# Design review: a nanobody against a pentapeptide repeat protein

The target was a pentapeptide repeat-containing protein from Ceratodon purpureus, possibly a single domain of it.

Target sequence: MCNFSNDMTNLKGKTLSSALMSDAKFDGADMTAVIMSKAYAVGASFKGTIFRNAVVDRVAFDKSDMRGVQFISTVLISGSTFEGANLEGASFEEALIGYVDIQKLCRNATLPEESRIDLACKP

Starting nanobody, numbered sequentially rather than by an antibody scheme: QVQLQESGGGLVQAGGSLRLSCAASGSVSTDPMNTWYRQAPGKQREWVATMSYKGRADYASSVEGRFTLSRDNAKNTVYLQMNSLKPEDTAVYYCNLVDLRGSYWGQGTQVTVSS

In silico complex, binder last:
Amino acid sequence: MCNFSNDMTNLKGKTLSSALMSDAKFDGADMTAVIMSKAYAVGASFKGTIFRNAVVDRVAFDKSDMRGVQFISTVLISGSTFEGANLEGASFEEALIGYVDIQKLCRNATLPEESRIDLACKP
Amino acid sequence: QVQLQESGGGLVQAGGSLRLSCAASGSVSTDPMNTWYRQAPGKQREWVATMSYKGRADYASSVEGRFTLSRDNAKNTVYLQMNSLKPEDTAVYYCNLVDLRGSYWGQGTQVTVSS
Repeated sequence: MCNFSNDMTNLKGKTLSSALMSDAKFDGADMTAVIMSKAYAVGASFKGTIFRNAVVDRVAFDKSDMRGVQFISTVLISGSTFEGANLEGASFEEALIGYVDIQKLCRNATLPEESRIDLACKP
Repeated sequence: QVQLQESGGGLVQAGGSLRLSCAASGSVSTDPMNTWYRQAPGKQREWVATMSYKGRADYASSVEGRFTLSRDNAKNTVYLQMNSLKPEDTAVYYCNLVDLRGSYWGQGTQVTVSS
């Protein structure tokens, strides 16, 4: 298991399953095609991070700073959490997300209107 | 519930081409994400290419421009066209399918590139 307390900018294609990422900084990182299943990312920073074509299931993103994060064409299957995460500017276009995960995201007040439309959030 | 079968591997001289196939059977979703990985002896598994369910492909820098990912949804089959092969491309190639139910792996197909 790698220590992610250091700033890392290119993680394209990496396998980070079960990684301990609490409070780590990944701002602007290219995480295209990353597998992060079961990662613990509470309080981490993903400002502007690119998760294109990534697998991000069962990840704890609680309290993370995700402003401008791109989950474009990303698989977000059940078990991921976003309680207290800052999702201002976050993108979910073409993401493949299960119903339960959609409901968790829709309850986050910082989720932008464009993403609410993409996720088909209900009032 | 999903079974993946890779084919098309083999021995080829440097500069040659191969086309790998990954055929899915069973309860295949209409919305899969398809990925190829490879693993050479003594090395960590390496990501090669991923195609989203919308057909948008991304490639590792080591193969970009030489490898092309395509998908035939009617046959539930993903192809990896590998051109300008180098000895460094020698590895077992694994296909992976991810959908809302989970992640599924094939058994792998050997690609050997001789110089």

Every structure and binding outcome here was computed from modelled interfaces, and none was measured.

## The CDR contacts around target N53 and L96

The first mutant was M33N in CDR1, where the methionine had rested against target N53 and V75. The calculation strongly disfavored it. The complex could no longer be modelled reliably, so the asparagine's contacts were unknown. A short polar amide was probably a poor substitute for a nonpolar chain at this site.

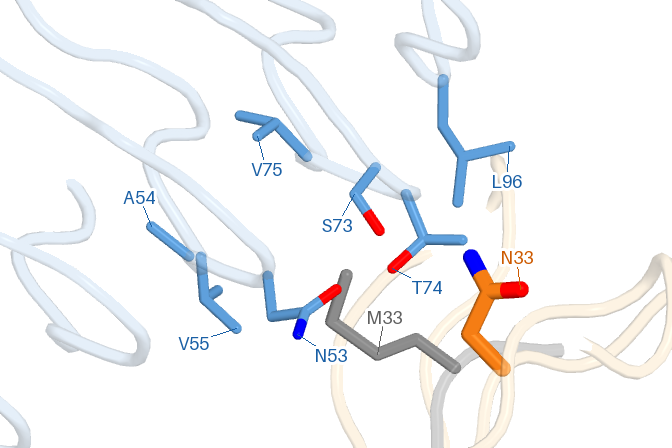
M33N is shown near target N53 and V75, with the old side chain in gray, the new one in orange and target residues in blue. These views use one predicted model apiece and draw its polar contacts as dashes; the text follows the consensus of the predictions, so the two can differ.

T50N changed a CDR2 threonine that lay against target N53. The result was a large predicted loss, with no dependable placement of the nanobody. Asparagine lacks threonine's methyl group and compact branched shape, either of which may have mattered for the fit.

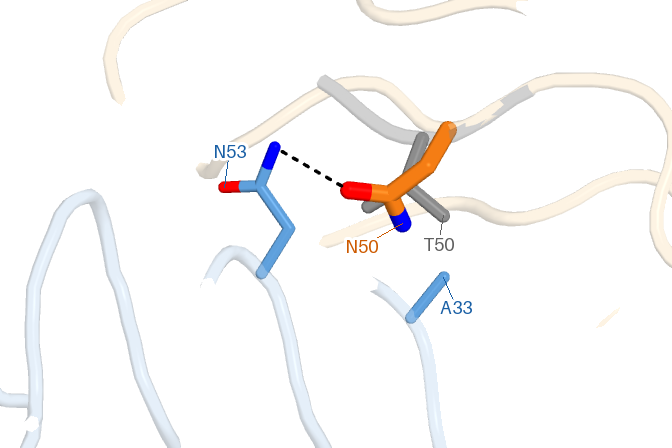
T50N is shown with target A33 and N53.

In CDR3, L100P replaced a leucine in contact with target L96 and I97. This mutant ranked far lower than the parent, and its binding mode was uncertain. Proline shortens the side chain's reach and restricts the backbone, so it may have kept the loop from meeting this hydrophobic patch.

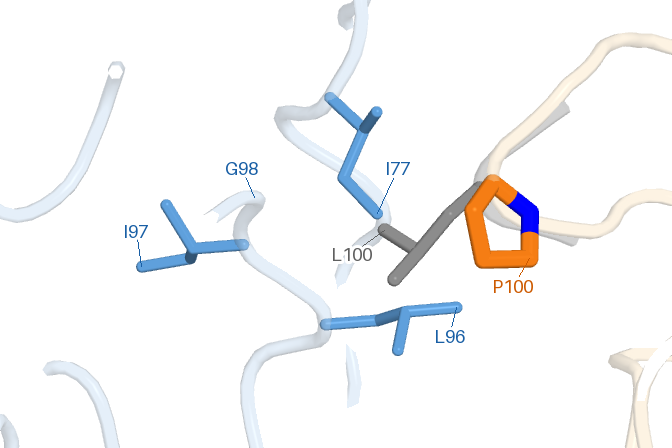
L100P is shown with target I77, L96, I97 and G98.

Y53F removed the hydroxyl from a CDR2 tyrosine that contacted target E94 and L96 and formed a hydrogen bond to the E94 backbone. The mutation was expected to reduce affinity. No trustworthy arrangement emerged, but since phenylalanine retains the ring, the hydroxyl was the likely missing ingredient.

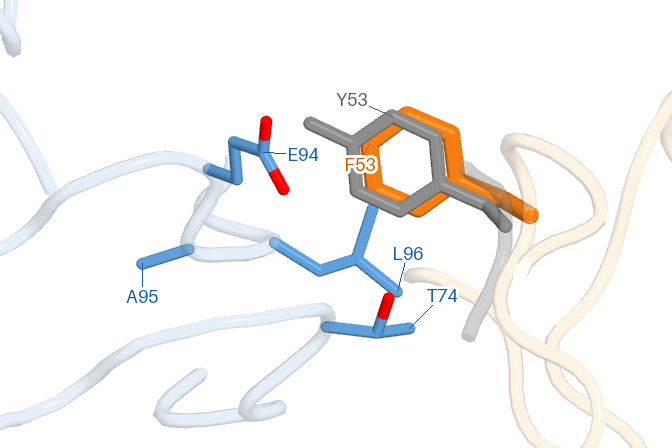
Y53F is shown with target T74, E94, A95 and L96.

R56N, also in CDR2, altered an arginine that only grazed target N53 and E94. The ranking was essentially unchanged, and the starting design remained the parent. The asparagine made faint contact with target R52, N53, S73 and E94, while binder D58 gained contact with R52. In this background, the arginine seemed to contribute little.

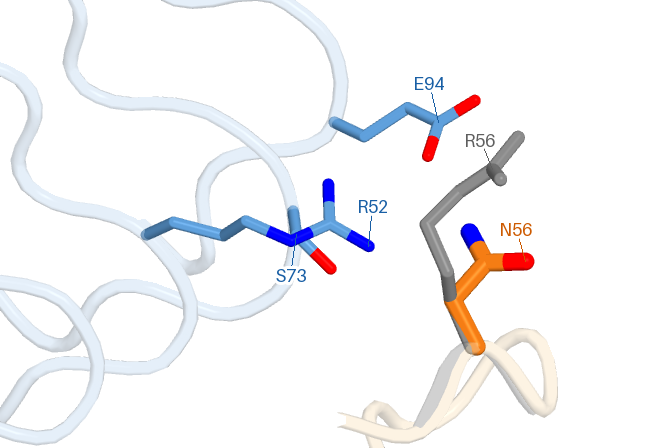
R56N is shown with target R52, S73 and E94.

T50S trimmed the methyl group from the threonine beside target N53. The mutant was a poorer predicted binder. Serine still touched N53, and binder W47 and W105 gained contacts with target T32 and I35, respectively, but binder R56 came close to the like-charged target R52. Taken with T50N, this suggested that threonine's shape mattered and that polarity alone was insufficient.

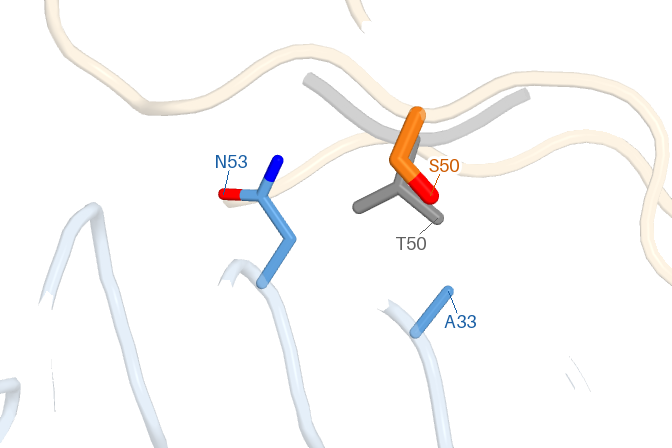
T50S is shown with target A33 and N53.

M33L exchanged the methionine against target N53 and V75 for a branched hydrophobic residue. The calculation favored it, and it became the parent. Leucine contacted target N53 and T74. In CDR2, binder Y53 traded its contact and hydrogen bond with target E94 for a backbone hydrogen bond with T74, binder K54 formed a salt bridge with E94, and binder R56 approached target R52. The framework's R45 lost its hydrogen bond to target T15. The less flexible leucine may have seated the loops better, though so many shifts obscured the cause.

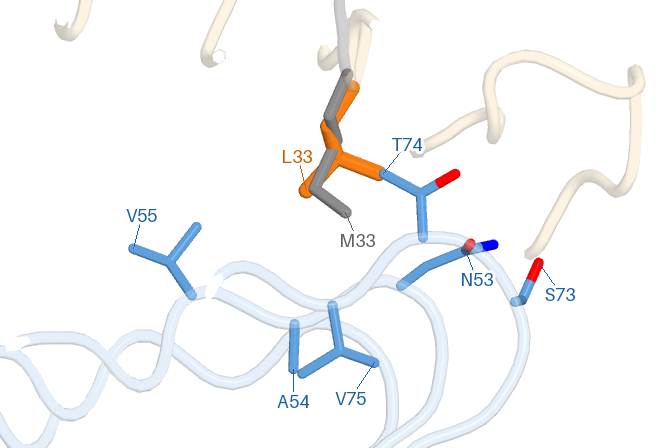
M33L is shown with target N53, A54, V55, T74 and V75.

## CDR3 beside target L96 and I97

On the M33L parent, L100I swapped the leucine touching target L96 and I97 for its isomer. This mutant ranked lower. Isoleucine kept the I97 contact but lost L96. Both side chains are hydrophobic and equal in size, so the likely problem was shape: isoleucine branches closer to the backbone and evidently covered less of the patch.

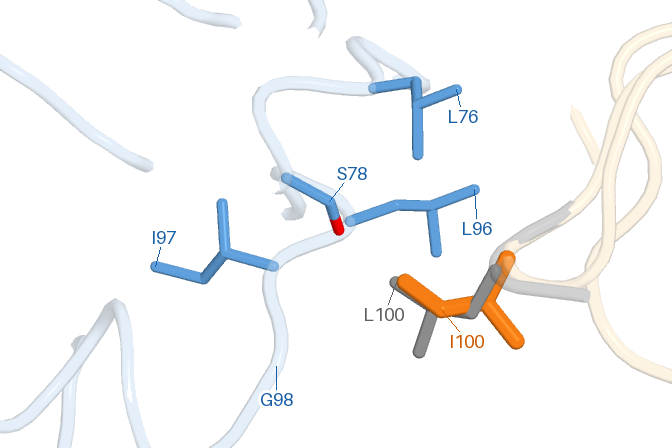
L100I is shown with target L76, L96, I97 and G98.

D99S changed the neighboring aspartate, which had only brushed target L76 and L96. It gave a predicted gain and was carried forward alongside M33L. Serine was just as marginal a contact, and the only addition was binder D58 meeting target R52. The contacts offered little explanation, although removing a charge beside two leucines may have lowered the cost of excluding water.

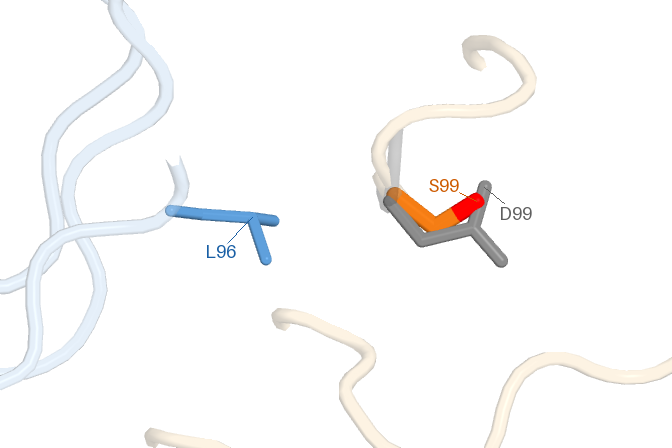
D99S is shown with target L96.

## The surface from target R52 to L76

L33E put a carboxylate where the leucine of the M33L/D99S parent contacted target N53, A54 and T74. It was expected to reduce affinity sharply, and the nanobody's position on the target was unresolved. Burying a charge against these uncharged residues would probably be costly, consistent with the earlier result for asparagine.

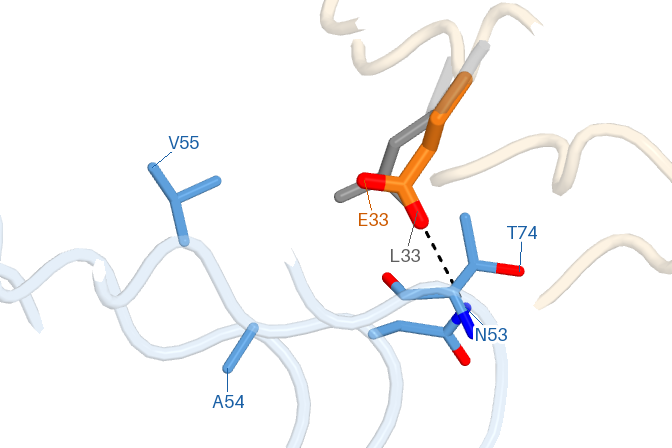
L33E is shown with target N53, A54, V55 and T74.

R56Y replaced an arginine that, in this parent, made a backbone hydrogen bond to target N53 and a salt bridge with target E94. The calculation disfavored the change. Tyrosine preserved the backbone bond but could not form the salt bridge. That loss would explain the contrast with R56N, which had been made when the arginine scarcely engaged E94.

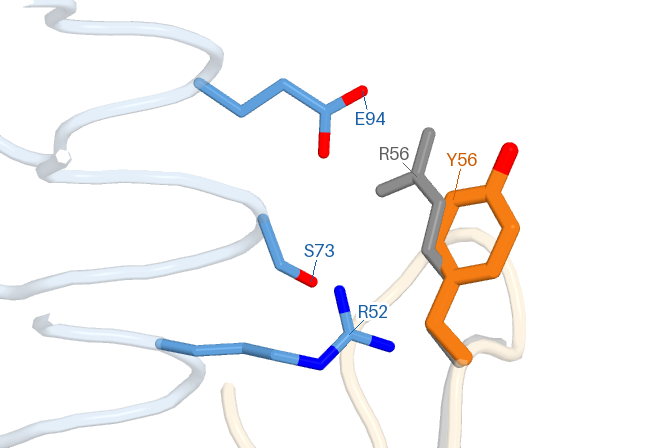
R56Y is shown with target R52, S73 and E94.

L33S placed a small polar residue at the leucine's site against target N53, A54 and T74. A predicted loss followed. Serine retained only T74, and binder Y53 regained its contact and hydrogen bond with target E94 without making up the difference. Position 33 appeared to need nonpolar bulk, with serine perhaps less disruptive than asparagine or glutamate because it buried a smaller polar group.

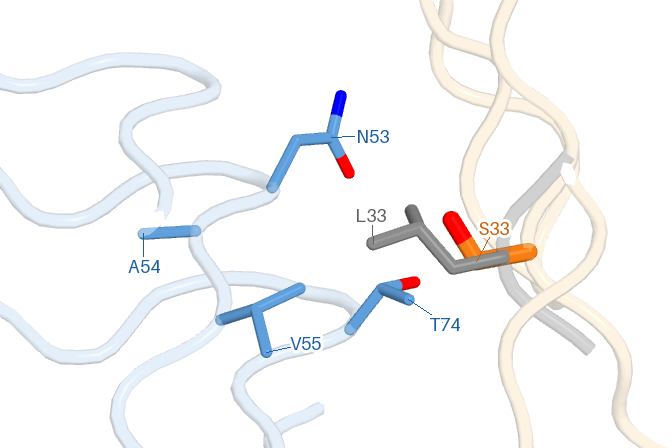
L33S is shown with target N53, A54, V55 and T74.

V98A shortened a CDR3 valine that sat against target V55 and L76. This was a poorer predicted binder than the parent. Alanine hardly reached either residue, and binder L100 lost target I97. New contacts from binder D31 to target L96 and binder L33 to target L76 did not compensate, nor did the restored hydrogen bond from binder R45 to target T15. The valine probably both filled a hydrophobic space and helped position CDR3.

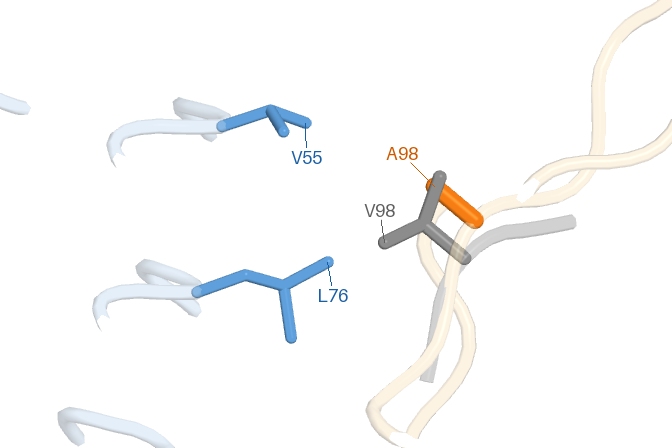
V98A is shown with target V55 and L76.

## The rim of the interface and the L96 patch

P32Y changed a CDR1 proline that had no consistent contact with the target. The mutation was expected to enhance affinity, and M33L/D99S/P32Y became the parent. The tyrosine itself only skimmed target L96. However, binder L33 shifted from target T74 to V75, and binder Y53 gained contact with target L96 and recovered its hydrogen bond to the E94 backbone, while binder D58 lost contact with target R52. The benefit was probably indirect, with the replacement of proline letting the neighboring residues settle differently.

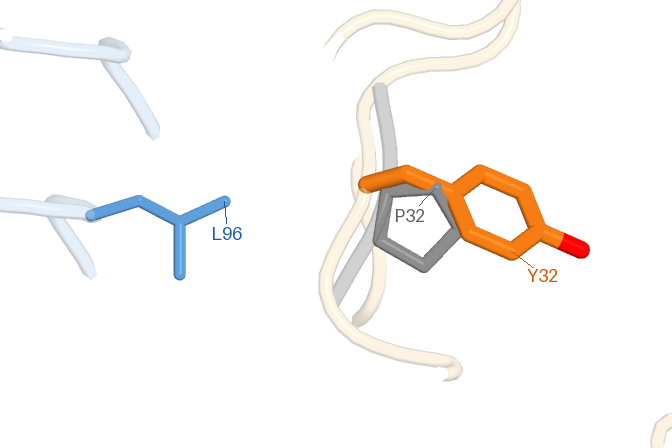
P32Y is shown with target L96.

A57T enlarged a CDR2 alanine that lay at the fringe of target R52 and N53. The mutant ranked about level with the parent and was not kept. Position 57 gained a backbone hydrogen bond to R52, but that extra bond evidently made little net difference, perhaps because water could satisfy the same groups.

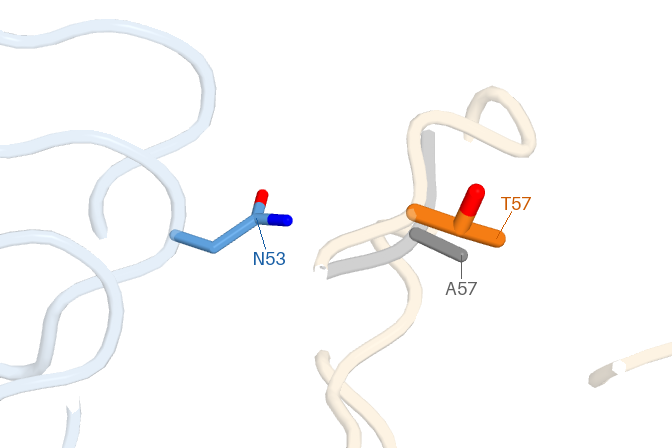
A57T is shown with target N53.

Y59L replaced a CDR2 tyrosine that made only glancing contact with target K12. Predicted affinity stayed much the same, so the parent was retained. Leucine was equally peripheral to K12, suggesting that neither side chain did much at the interface.

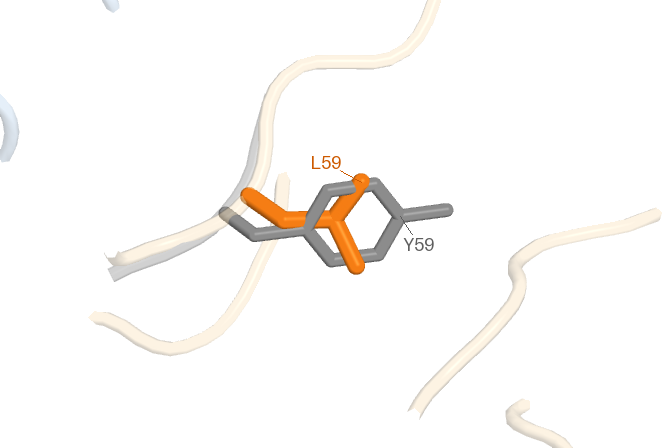
Y59L is shown with no target residue close enough to be drawn.

L100W introduced a large aromatic ring in place of the leucine contacting target L96, I97 and G98. The calculation showed no clear preference, and the leucine stayed. Tryptophan kept those contacts and also reached target I77. The patch apparently had room for a larger group, but covering L96 and I97, which isoleucine had failed to do, seemed to matter more than extending beyond them.

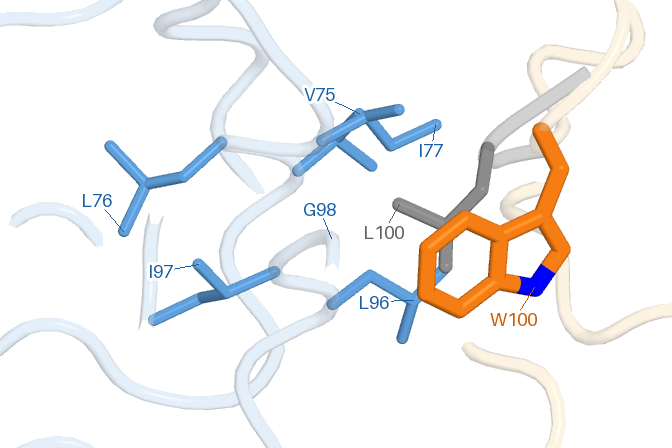
L100W is shown with target V75, L76, I77, L96, I97 and G98.

## The resulting design

The best design carried P32Y/M33L/D99S. It ranked far higher than the starting nanobody, and its interface was predicted with confidence.

Final sequence: QVQLQESGGGLVQAGGSLRLSCAASGSVSTDYLNTWYRQAPGKQREWVATMSYKGRADYASSVEGRFTLSRDNAKNTVYLQMNSLKPEDTAVYYCNLVSLRGSYWGQGTQVTVSS

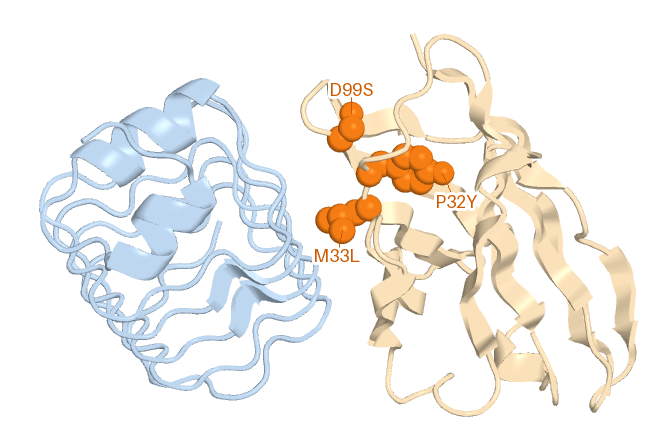
The whole final complex is shown with the target in pale blue, the binder in pale orange and the side chains that differ from the start as orange spheres.

## What this target wants from a binder

The predictions favored well-fitted hydrophobic side chains against the target's loops. Binder position 33, facing target N53 and V75, did best with leucine, followed by methionine. Position 98 preferred valine to alanine against target V55 and its neighbors. Position 100 needed a side chain able to cover target L96 and I97, which leucine and tryptophan did about equally well.

In CDR2, the calculation favored threonine at 50 against target N53 and tyrosine at 53, whose hydroxyl likely anchored it to the target E94 backbone. Arginine at 56 appeared useful once it formed a salt bridge with E94, despite lying near target R52. The final model also had binder W47 against target K12, G13 and A33, binder D31 against L96, binder K54 against E94, and binder D58 making a salt bridge with R52 and a hydrogen bond to N53. Those binder positions were never mutated, so their importance was untested.

Beside the main contacts, the predictions favored tyrosine over proline at binder position 32 and serine over aspartate at 99, although neither touched the target much. The changes tried at 57 and 59 were neutral. They argued against polar or charged residues at 33, serine or asparagine at 50, loss of the hydroxyl at 53, tyrosine in place of the salt-bridging arginine at 56, shrinking 98, and proline or isoleucine at 100.